Interviewer: Our antibody Fv covers a lysine-rich helical surface, with adjoining loops and strand, on a DUF3489 domain-containing protein from Rhodobacterales.

The target is: MTQSSKPKTKKAQLIQMLNRKAGADVATISEKLGWQSHTTRAALTGLRKAGFEISAEKQGQGDPLSYRITAQPADAA

The starting binder is: VH: QVQLVQSGAEVKKPGASVKVSCKAFGYTFTGYTLHWVRQAPGQGLEWVGWISPRTGESNYAQKFQGRVTMTRDTSISTAYMELSRLRSDDTAVYYCARISVEALAMDIWGQGTMVTVSS VL: DIQMTQSPSSVSASVGDRVTIACRASESVVDDVNWYQQRPGKAPQLLIYAASRLQSGVPSRFSGSGSGTDFTLTINSLQPEDFATYYCQQNLFDPDTFGGGTKLEIK

Folding the sequences together gives this model.
Amino acid sequence: MTQSSKPKTKKAQLIQMLNRKAGADVATISEKLGWQSHTTRAALTGLRKAGFEISAEKQGQGDPLSYRITAQPADAA
Amino acid sequence: QVQLVQSGAEVKKPGASVKVSCKAFGYTFTGYTLHWVRQAPGQGLEWVGWISPRTGESNYAQKFQGRVTMTRDTSISTAYMELSRLRSDDTAVYYCARISVEALAMDIWGQGTMVTVSS
Amino acid sequence: DIQMTQSPSSVSASVGDRVTIACRASESVVDDVNWYQQRPGKAPQLLIYAASRLQSGVPSRFSGSGSGTDFTLTINSLQPEDFATYYCQQNLFDPDTFGGGTKLEIK
């Protein structure tokens, strides 16, 4: 397995966070990536525009919405 | 080869509608979103909107909301953009483009369709 | 809408020169900037995505840099086939917006 010589793009980092079983909420994504909340929400919309399906679900009562990729574009399969 | 082939040039009068087609070859049509971009003569590029061929979901730039409709027919791997109530400043080349999953950018473009709106 | 201000609007340069084209976003677009080349009479072609990533098949003399609001496209050792108009694009915020273009003329 060969590591890339460049760091992952911010969109690729977002995809990695959303592929986790628990997903990620807007605040966690924003803090990890150094974004404002509106930037994070725009990026989520941008992934949908690229063909990703993204769910928003609470993990427990009182928790913020957690976003998770539920389907990817065909060439990702 | 992977390509997008668009319908031919159109000449329309103000107030009419135009429907441009974009047929996909060489890849799974439903696996990628398609975007529409226009370019007025001598000017730059302007995003019109996008459609998911898989779901039929579409979204349009606000300036086109109410005048543009994007559809597709998955049985013939073809997307459509219809623009109504045409006016002279809609004269442009209209492109369809596929979004690459790796790049998240428009990697395959159709050849463009010239739409001329004149009295 | 995000304004993408591209400069210069045109440039004349010689084969072998290094050319730098700038693009400024009206607010941070993180790294979601793409660069396209459009030759006369042709559809645009993707050169650079995610600010600095070279699209497959694009010669290595093209490079991109920047993040946030300030982005550049650099062409090292300009070739005659590089005569074209270049556009930056942000695709983070709706609507996607393009810079006004830079027409590159070869002396």

How should I read the comparisons?

Designer: Every structure and outcome here is computed, not measured. Numbering is sequential along each chain. Binder residues carry VH or VL, and the others belong to the target. Each step changes the baseline, the best design so far.

Interviewer: Does VH S52N reduce affinity for the target?

Designer: No, predicted affinity stays about the same. This CDR-H2 serine has no steady contact, and asparagine only grazes G51, while VL R53 stops resting against K6. The baseline stays.

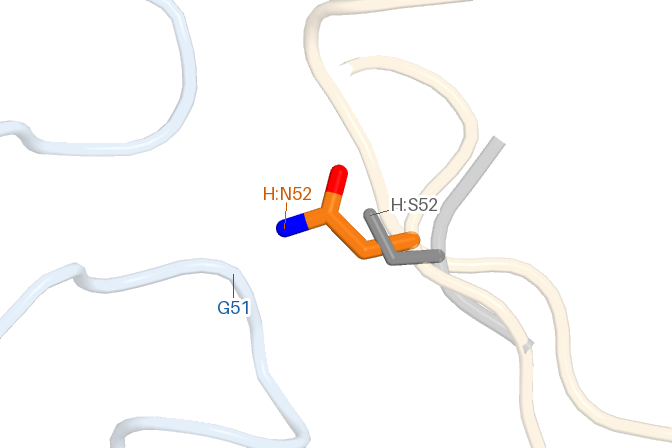
VH S52N near target G51, with the old side chain gray, the new one orange and target residues blue. Here and below, any dashes link polar atoms that lie close in one sampled model; a bond that most other predictions lack is treated as absent in the text.

Interviewer: Is VL S52D+R53Y bad news for binding?

Designer: No, the prediction is neutral. In CDR-L2, aspartate gains a salt bridge and a backbone hydrogen bond to K6. Tyrosine removes a positive charge near that lysine and preserves arginine's contacts with K6, P7 and T9. The better charge match brings no evident benefit, so neither change is kept.

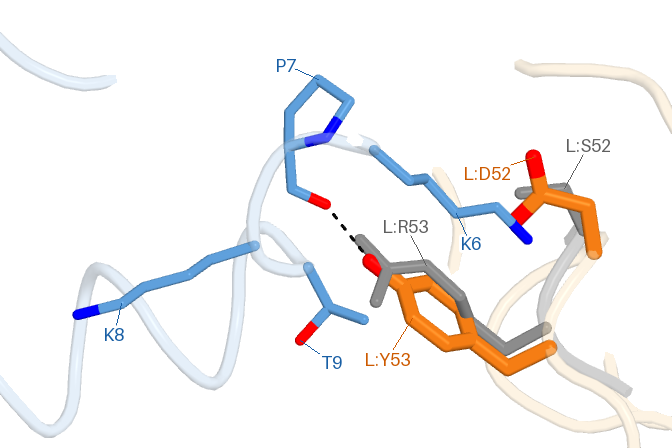
VL S52D+R53Y beside target K6, P7, K8 and T9.

Interviewer: Would ordering VL S52W+F93Y give me a better binder?

Designer: No, a worse one is predicted. In the baseline, serine brushes K6 and the CDR-L3 phenylalanine lies against H38, T39 and A42. The variant cannot be placed reliably, and neither change can be blamed alone.

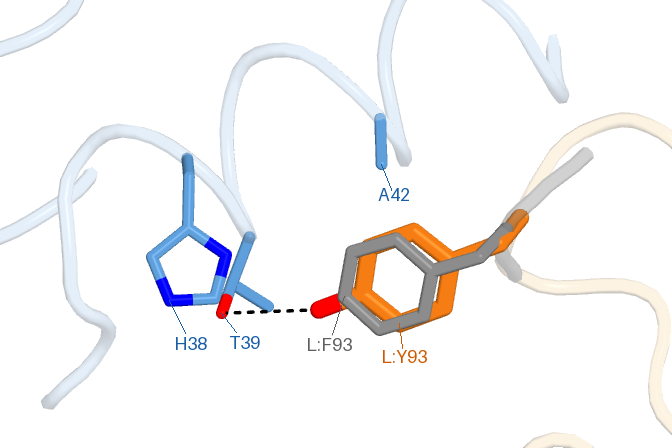
VL F93Y with target H38, T39 and A42.

Interviewer: Does VH I99W + VL L92W reduce affinity?

Designer: Yes, predicted affinity falls. The CDR-H3 isoleucine sits against A50, and the CDR-L3 leucine against A42 and A43. Two tryptophans may be too bulky there, though the variant has no dependable pose to show it.

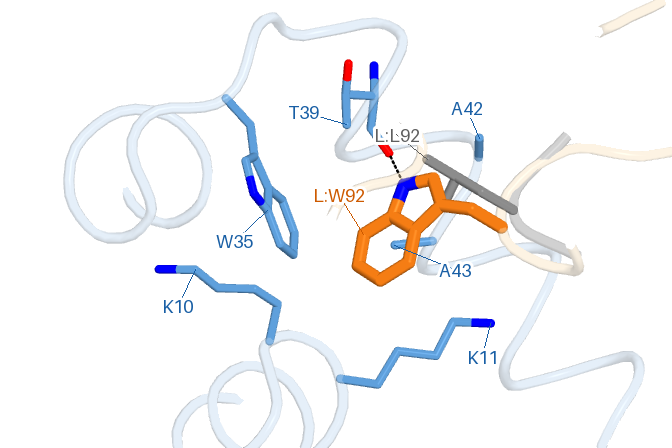
VL L92W among target K10, K11, W35, T39, A42 and A43.

Interviewer: Frankly, is VH T55N bad news?

Designer: No, modelled binding is about level, and the baseline stands. Neither residue at this CDR-H2 position holds a steady target contact, although VL F93 loses its packing against T39.

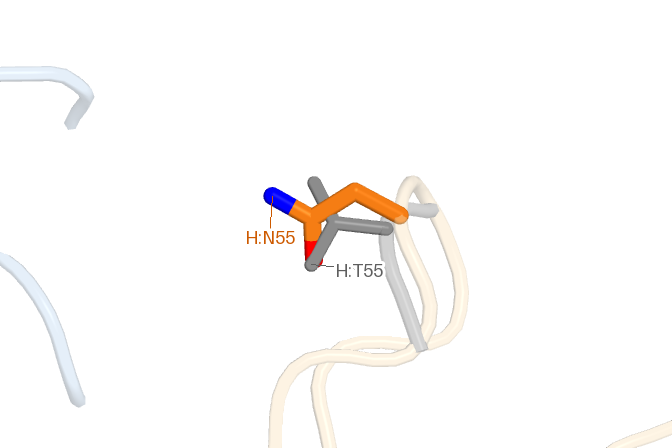
VH T55N, with no target residue close enough to draw.

Interviewer: Would VL F93G give me a better binder than I have now?

Designer: Yes, a far better one by prediction, and it becomes the baseline. The ring's contacts with H38, T39 and A42 give way to a backbone hydrogen bond to K49. VH W47 now meets K49, and VL D94 meets T45. Some packing goes, VH T33 against A50 and VH R54 against E53, as does VL E27's hydrogen bond to H38. Glycine's small size and flexibility may let CDR-L3 settle around K49.

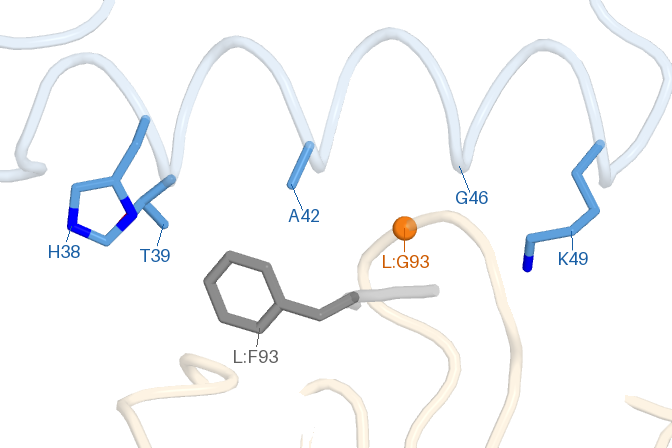
VL F93G with target H38, T39, A42, G46 and K49.

Interviewer: Does VH R54F+V101Y lower affinity?

Designer: Yes, sharply, in the prediction. The CDR-H2 arginine forms a salt bridge with E53 and hydrogen bonds to the G51 and Q72 backbones, which phenylalanine cannot supply. The CDR-H3 valine rests on P73, where tyrosine might crowd. With no trustworthy pose, either change could be responsible.

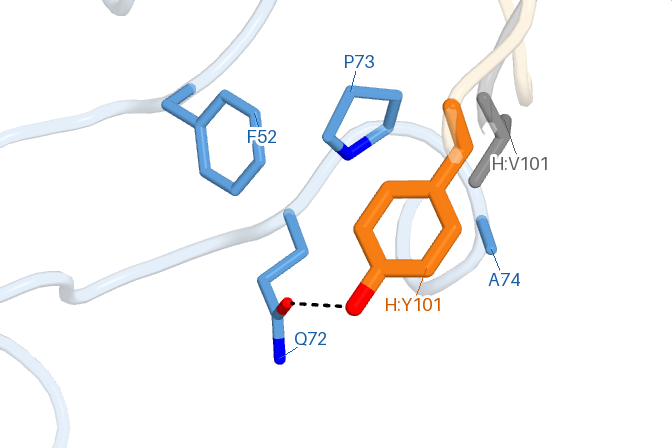
VH V101Y near target F52, Q72, P73 and A74.

Interviewer: Is VH T33I+L104N bad news for binding?

Designer: Yes, predicted binding suffers badly. The CDR-H1 threonine touches K49 and hydrogen-bonds to its backbone, while the CDR-H3 leucine lies against K11 and A50. Isoleucine lacks the hydroxyl, and asparagine makes a greasy side chain polar. Either might hurt, but the variant's placement is uncertain.

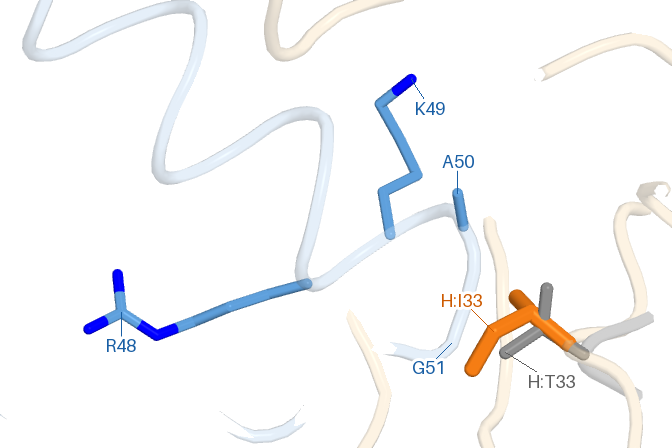
VH T33I laid onto the earlier design's pose, beside target R48, K49, A50 and G51.

Interviewer: Would ordering VH T33A get me a better binder?

Designer: Yes, a better one is expected, and it is carried forward. Alanine gives up threonine's contacts with K49 and nestles against A50, while VL D94 stops packing against K49. So the hydroxyl is dispensable, and I infer that a small side chain fits this spot better.

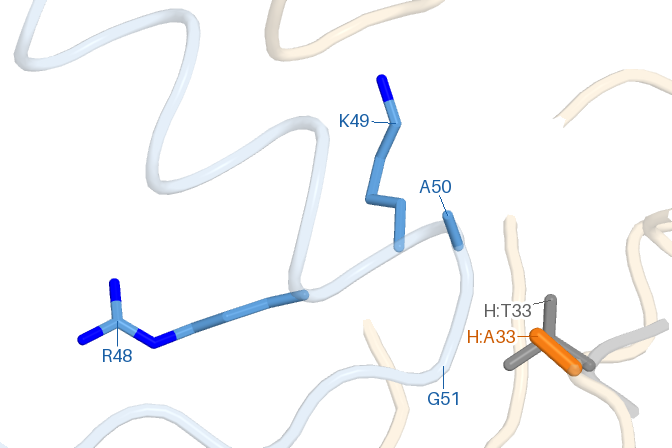
VH T33A beside target R48, K49, A50 and G51.

Interviewer: Does VL L92V+D94N reduce affinity?

Designer: Yes, computed affinity drops steeply. Leucine covers A42 and A43, and aspartate touches T45. Valine has less reach, and asparagine removes a negative charge facing a basic surface. Both explanations are tentative, since the changes come together and yield no reliable structure.

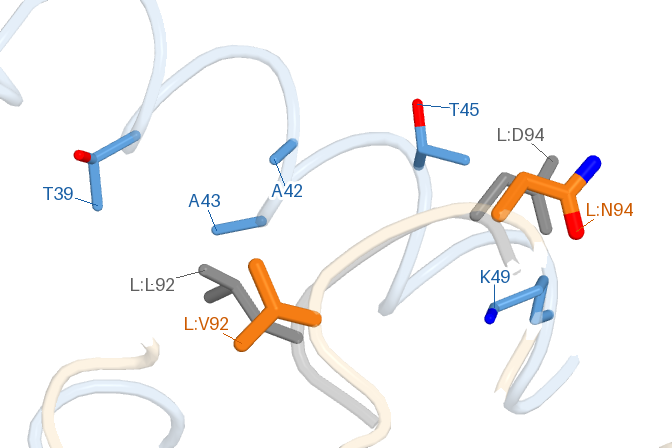
VL L92V+D94N with target T39, A42, A43, T45 and K49.

Interviewer: Real talk, is VH S52N+T55N bad news?

Designer: No, good news: predicted binding rises, and the pair joins the baseline. VH N55 hydrogen-bonds to and leans on E53, which threonine only grazed, and VH N52 brushes G51 and E53. Backbone hydrogen bonds appear from VL N91 to K49 and from VL L92 to K11, and K49 packs against VL D96 instead of VH W47. Each change is neutral alone in the starting design, so the gain may need both, or the newer baseline.

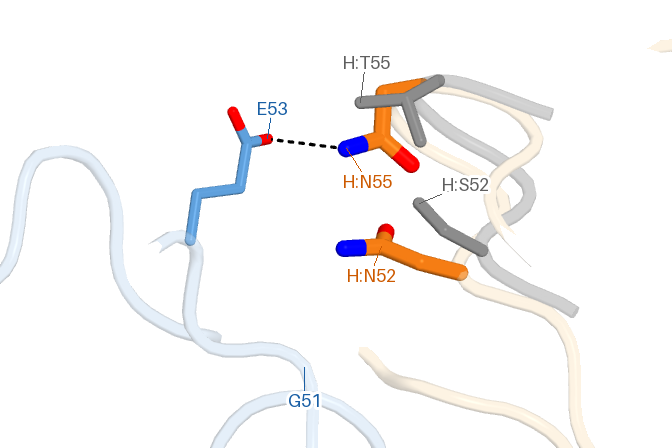
VH S52N+T55N near target G51 and E53.

Interviewer: Would VL Y49T give me a better binder?

Designer: No, it is modelled as worse. Neither residue at this framework position steadily contacts the target, yet VL D31 loses its hydrogen bond and packing with K10, and VL D32 its packing with K11. The tyrosine may indirectly support CDR-L1.

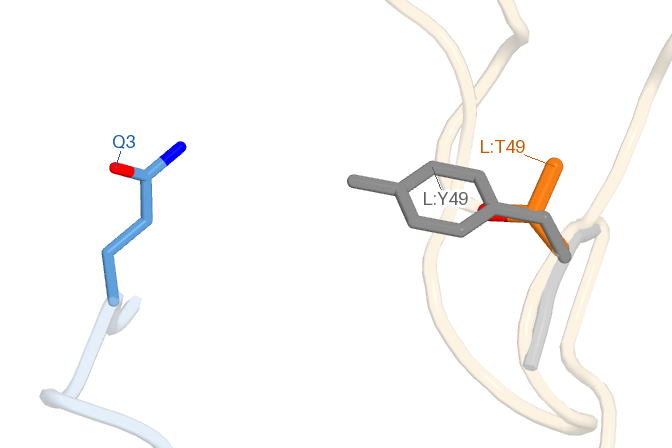
VL Y49T with target Q3.

Interviewer: Does VL G93E cut affinity?

Designer: Yes, the predicted loss is large. Glutamate keeps the backbone bond to K49 and reaches A42, and VL D94 gains a salt bridge with K49. But the backbone bonds from VL N91 to K49 and VL L92 to K11 disappear, along with VL L92's contact with T39. A side chain here probably disturbs how the loop sits.

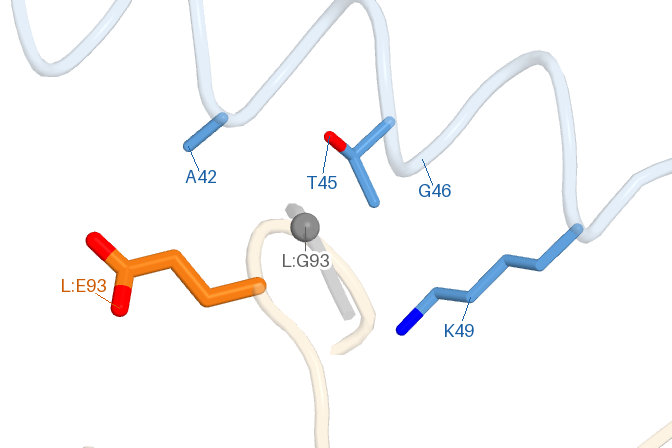
VL G93E among target A42, T45, G46 and K49.

Interviewer: Is VH W50R bad news for binding?

Designer: Yes, binding is expected to suffer greatly. Tryptophan lays its broad ring against R48 and K49. Arginine would put a positive charge beside both, so repulsion is plausible, though no credible pose emerges.

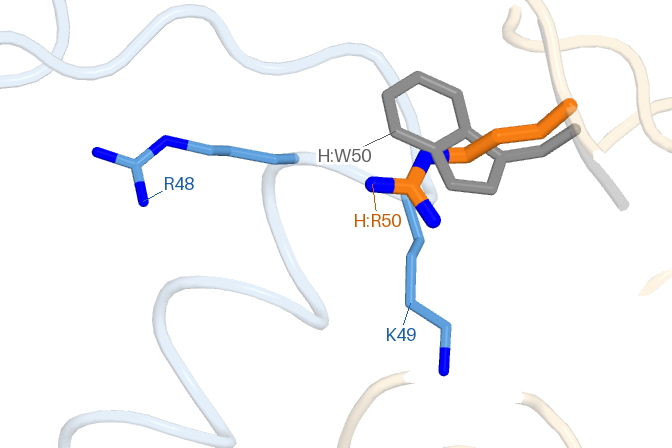
VH W50R beside target R48 and K49.

Interviewer: Would ordering VH H35Q+R54Q improve my binder?

Designer: No, it is predicted to be far worse. The CDR-H1 histidine touches K49 and hydrogen-bonds to its backbone, while arginine engages E53, A71 and the Q72 backbone. The glutamines merely skim K49 and E53. Hydrogen bonds from VH N55 to E53 and VL N91 to K49 also go, although VH W47 regains K49. This step cannot divide the cost between the changes.

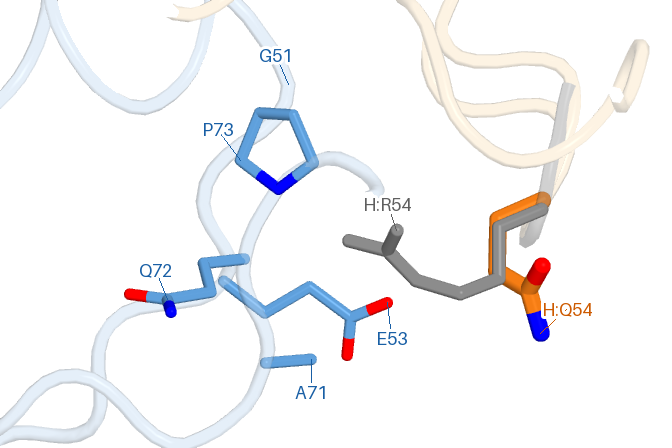
VH R54Q with target G51, E53, A71, Q72 and P73.

Interviewer: Does VH H35D reduce affinity?

Designer: Yes, predicted affinity falls a long way. An acid near lysine sounds attractive, but aspartate makes no steady contact where histidine held K49. The backbone bonds from VL N91 to K49 and VL L92 to K11 vanish too, as does VL D96's packing against K49. Histidine's shape and ability to donate a hydrogen bond seem to matter more than an opposite charge.

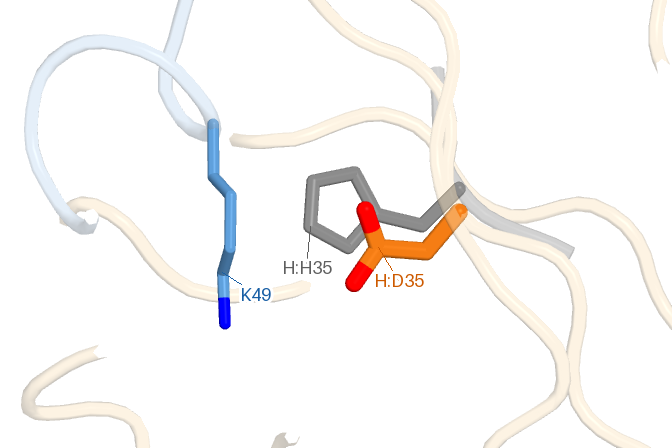
VH H35D beside target K49.

Interviewer: Which design comes out best overall?

Designer: The one carrying VH T33A+S52N+T55N and VL F93G. Its predicted binding is far better than the starting design's, and its interface is modelled with confidence.

Its sequence is: VH: QVQLVQSGAEVKKPGASVKVSCKAFGYTFTGYALHWVRQAPGQGLEWVGWINPRNGESNYAQKFQGRVTMTRDTSISTAYMELSRLRSDDTAVYYCARISVEALAMDIWGQGTMVTVSS VL: DIQMTQSPSSVSASVGDRVTIACRASESVVDDVNWYQQRPGKAPQLLIYAASRLQSGVPSRFSGSGSGTDFTLTINSLQPEDFATYYCQQNLGDPDTFGGGTKLEIK

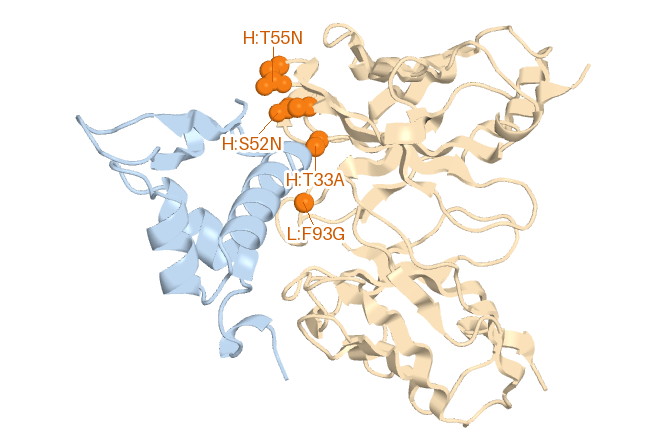
The whole final complex, with the target pale blue, the binder pale orange and side chains that differ from the start as orange spheres.

Interviewer: What does this target want from a binder?

Designer: The predictions favor a close fit around K49: an aromatic face at VH W50, a hydrogen bond donor at VH H35, an acid at VL D96, and the CDR-L3 backbone, with glycine at VL 93. Next door, A50 suits a small VH A33 and an aliphatic VH I99.

To one side, they favor a positive VH R54 and a polar VH N55 against E53, accompanied by VH N52. To the other, acidic VL D31 and VL D32 meet K10 and K11, apparently supported by VL Y49. Hydrophobic VL L92, VH V101 and VH L104 cover A42, P73 and K11 respectively, though none is changed alone.

They disfavor phenylalanine or glutamate at VL 93, arginine at VH 50, aspartate at VH 35, threonine at VL 49, and paired tryptophans at VH 99 and VL 92. Even on this basic surface, extra acids bring no predicted gain in these variants, so fit and backbone hydrogen bonds appear to come first.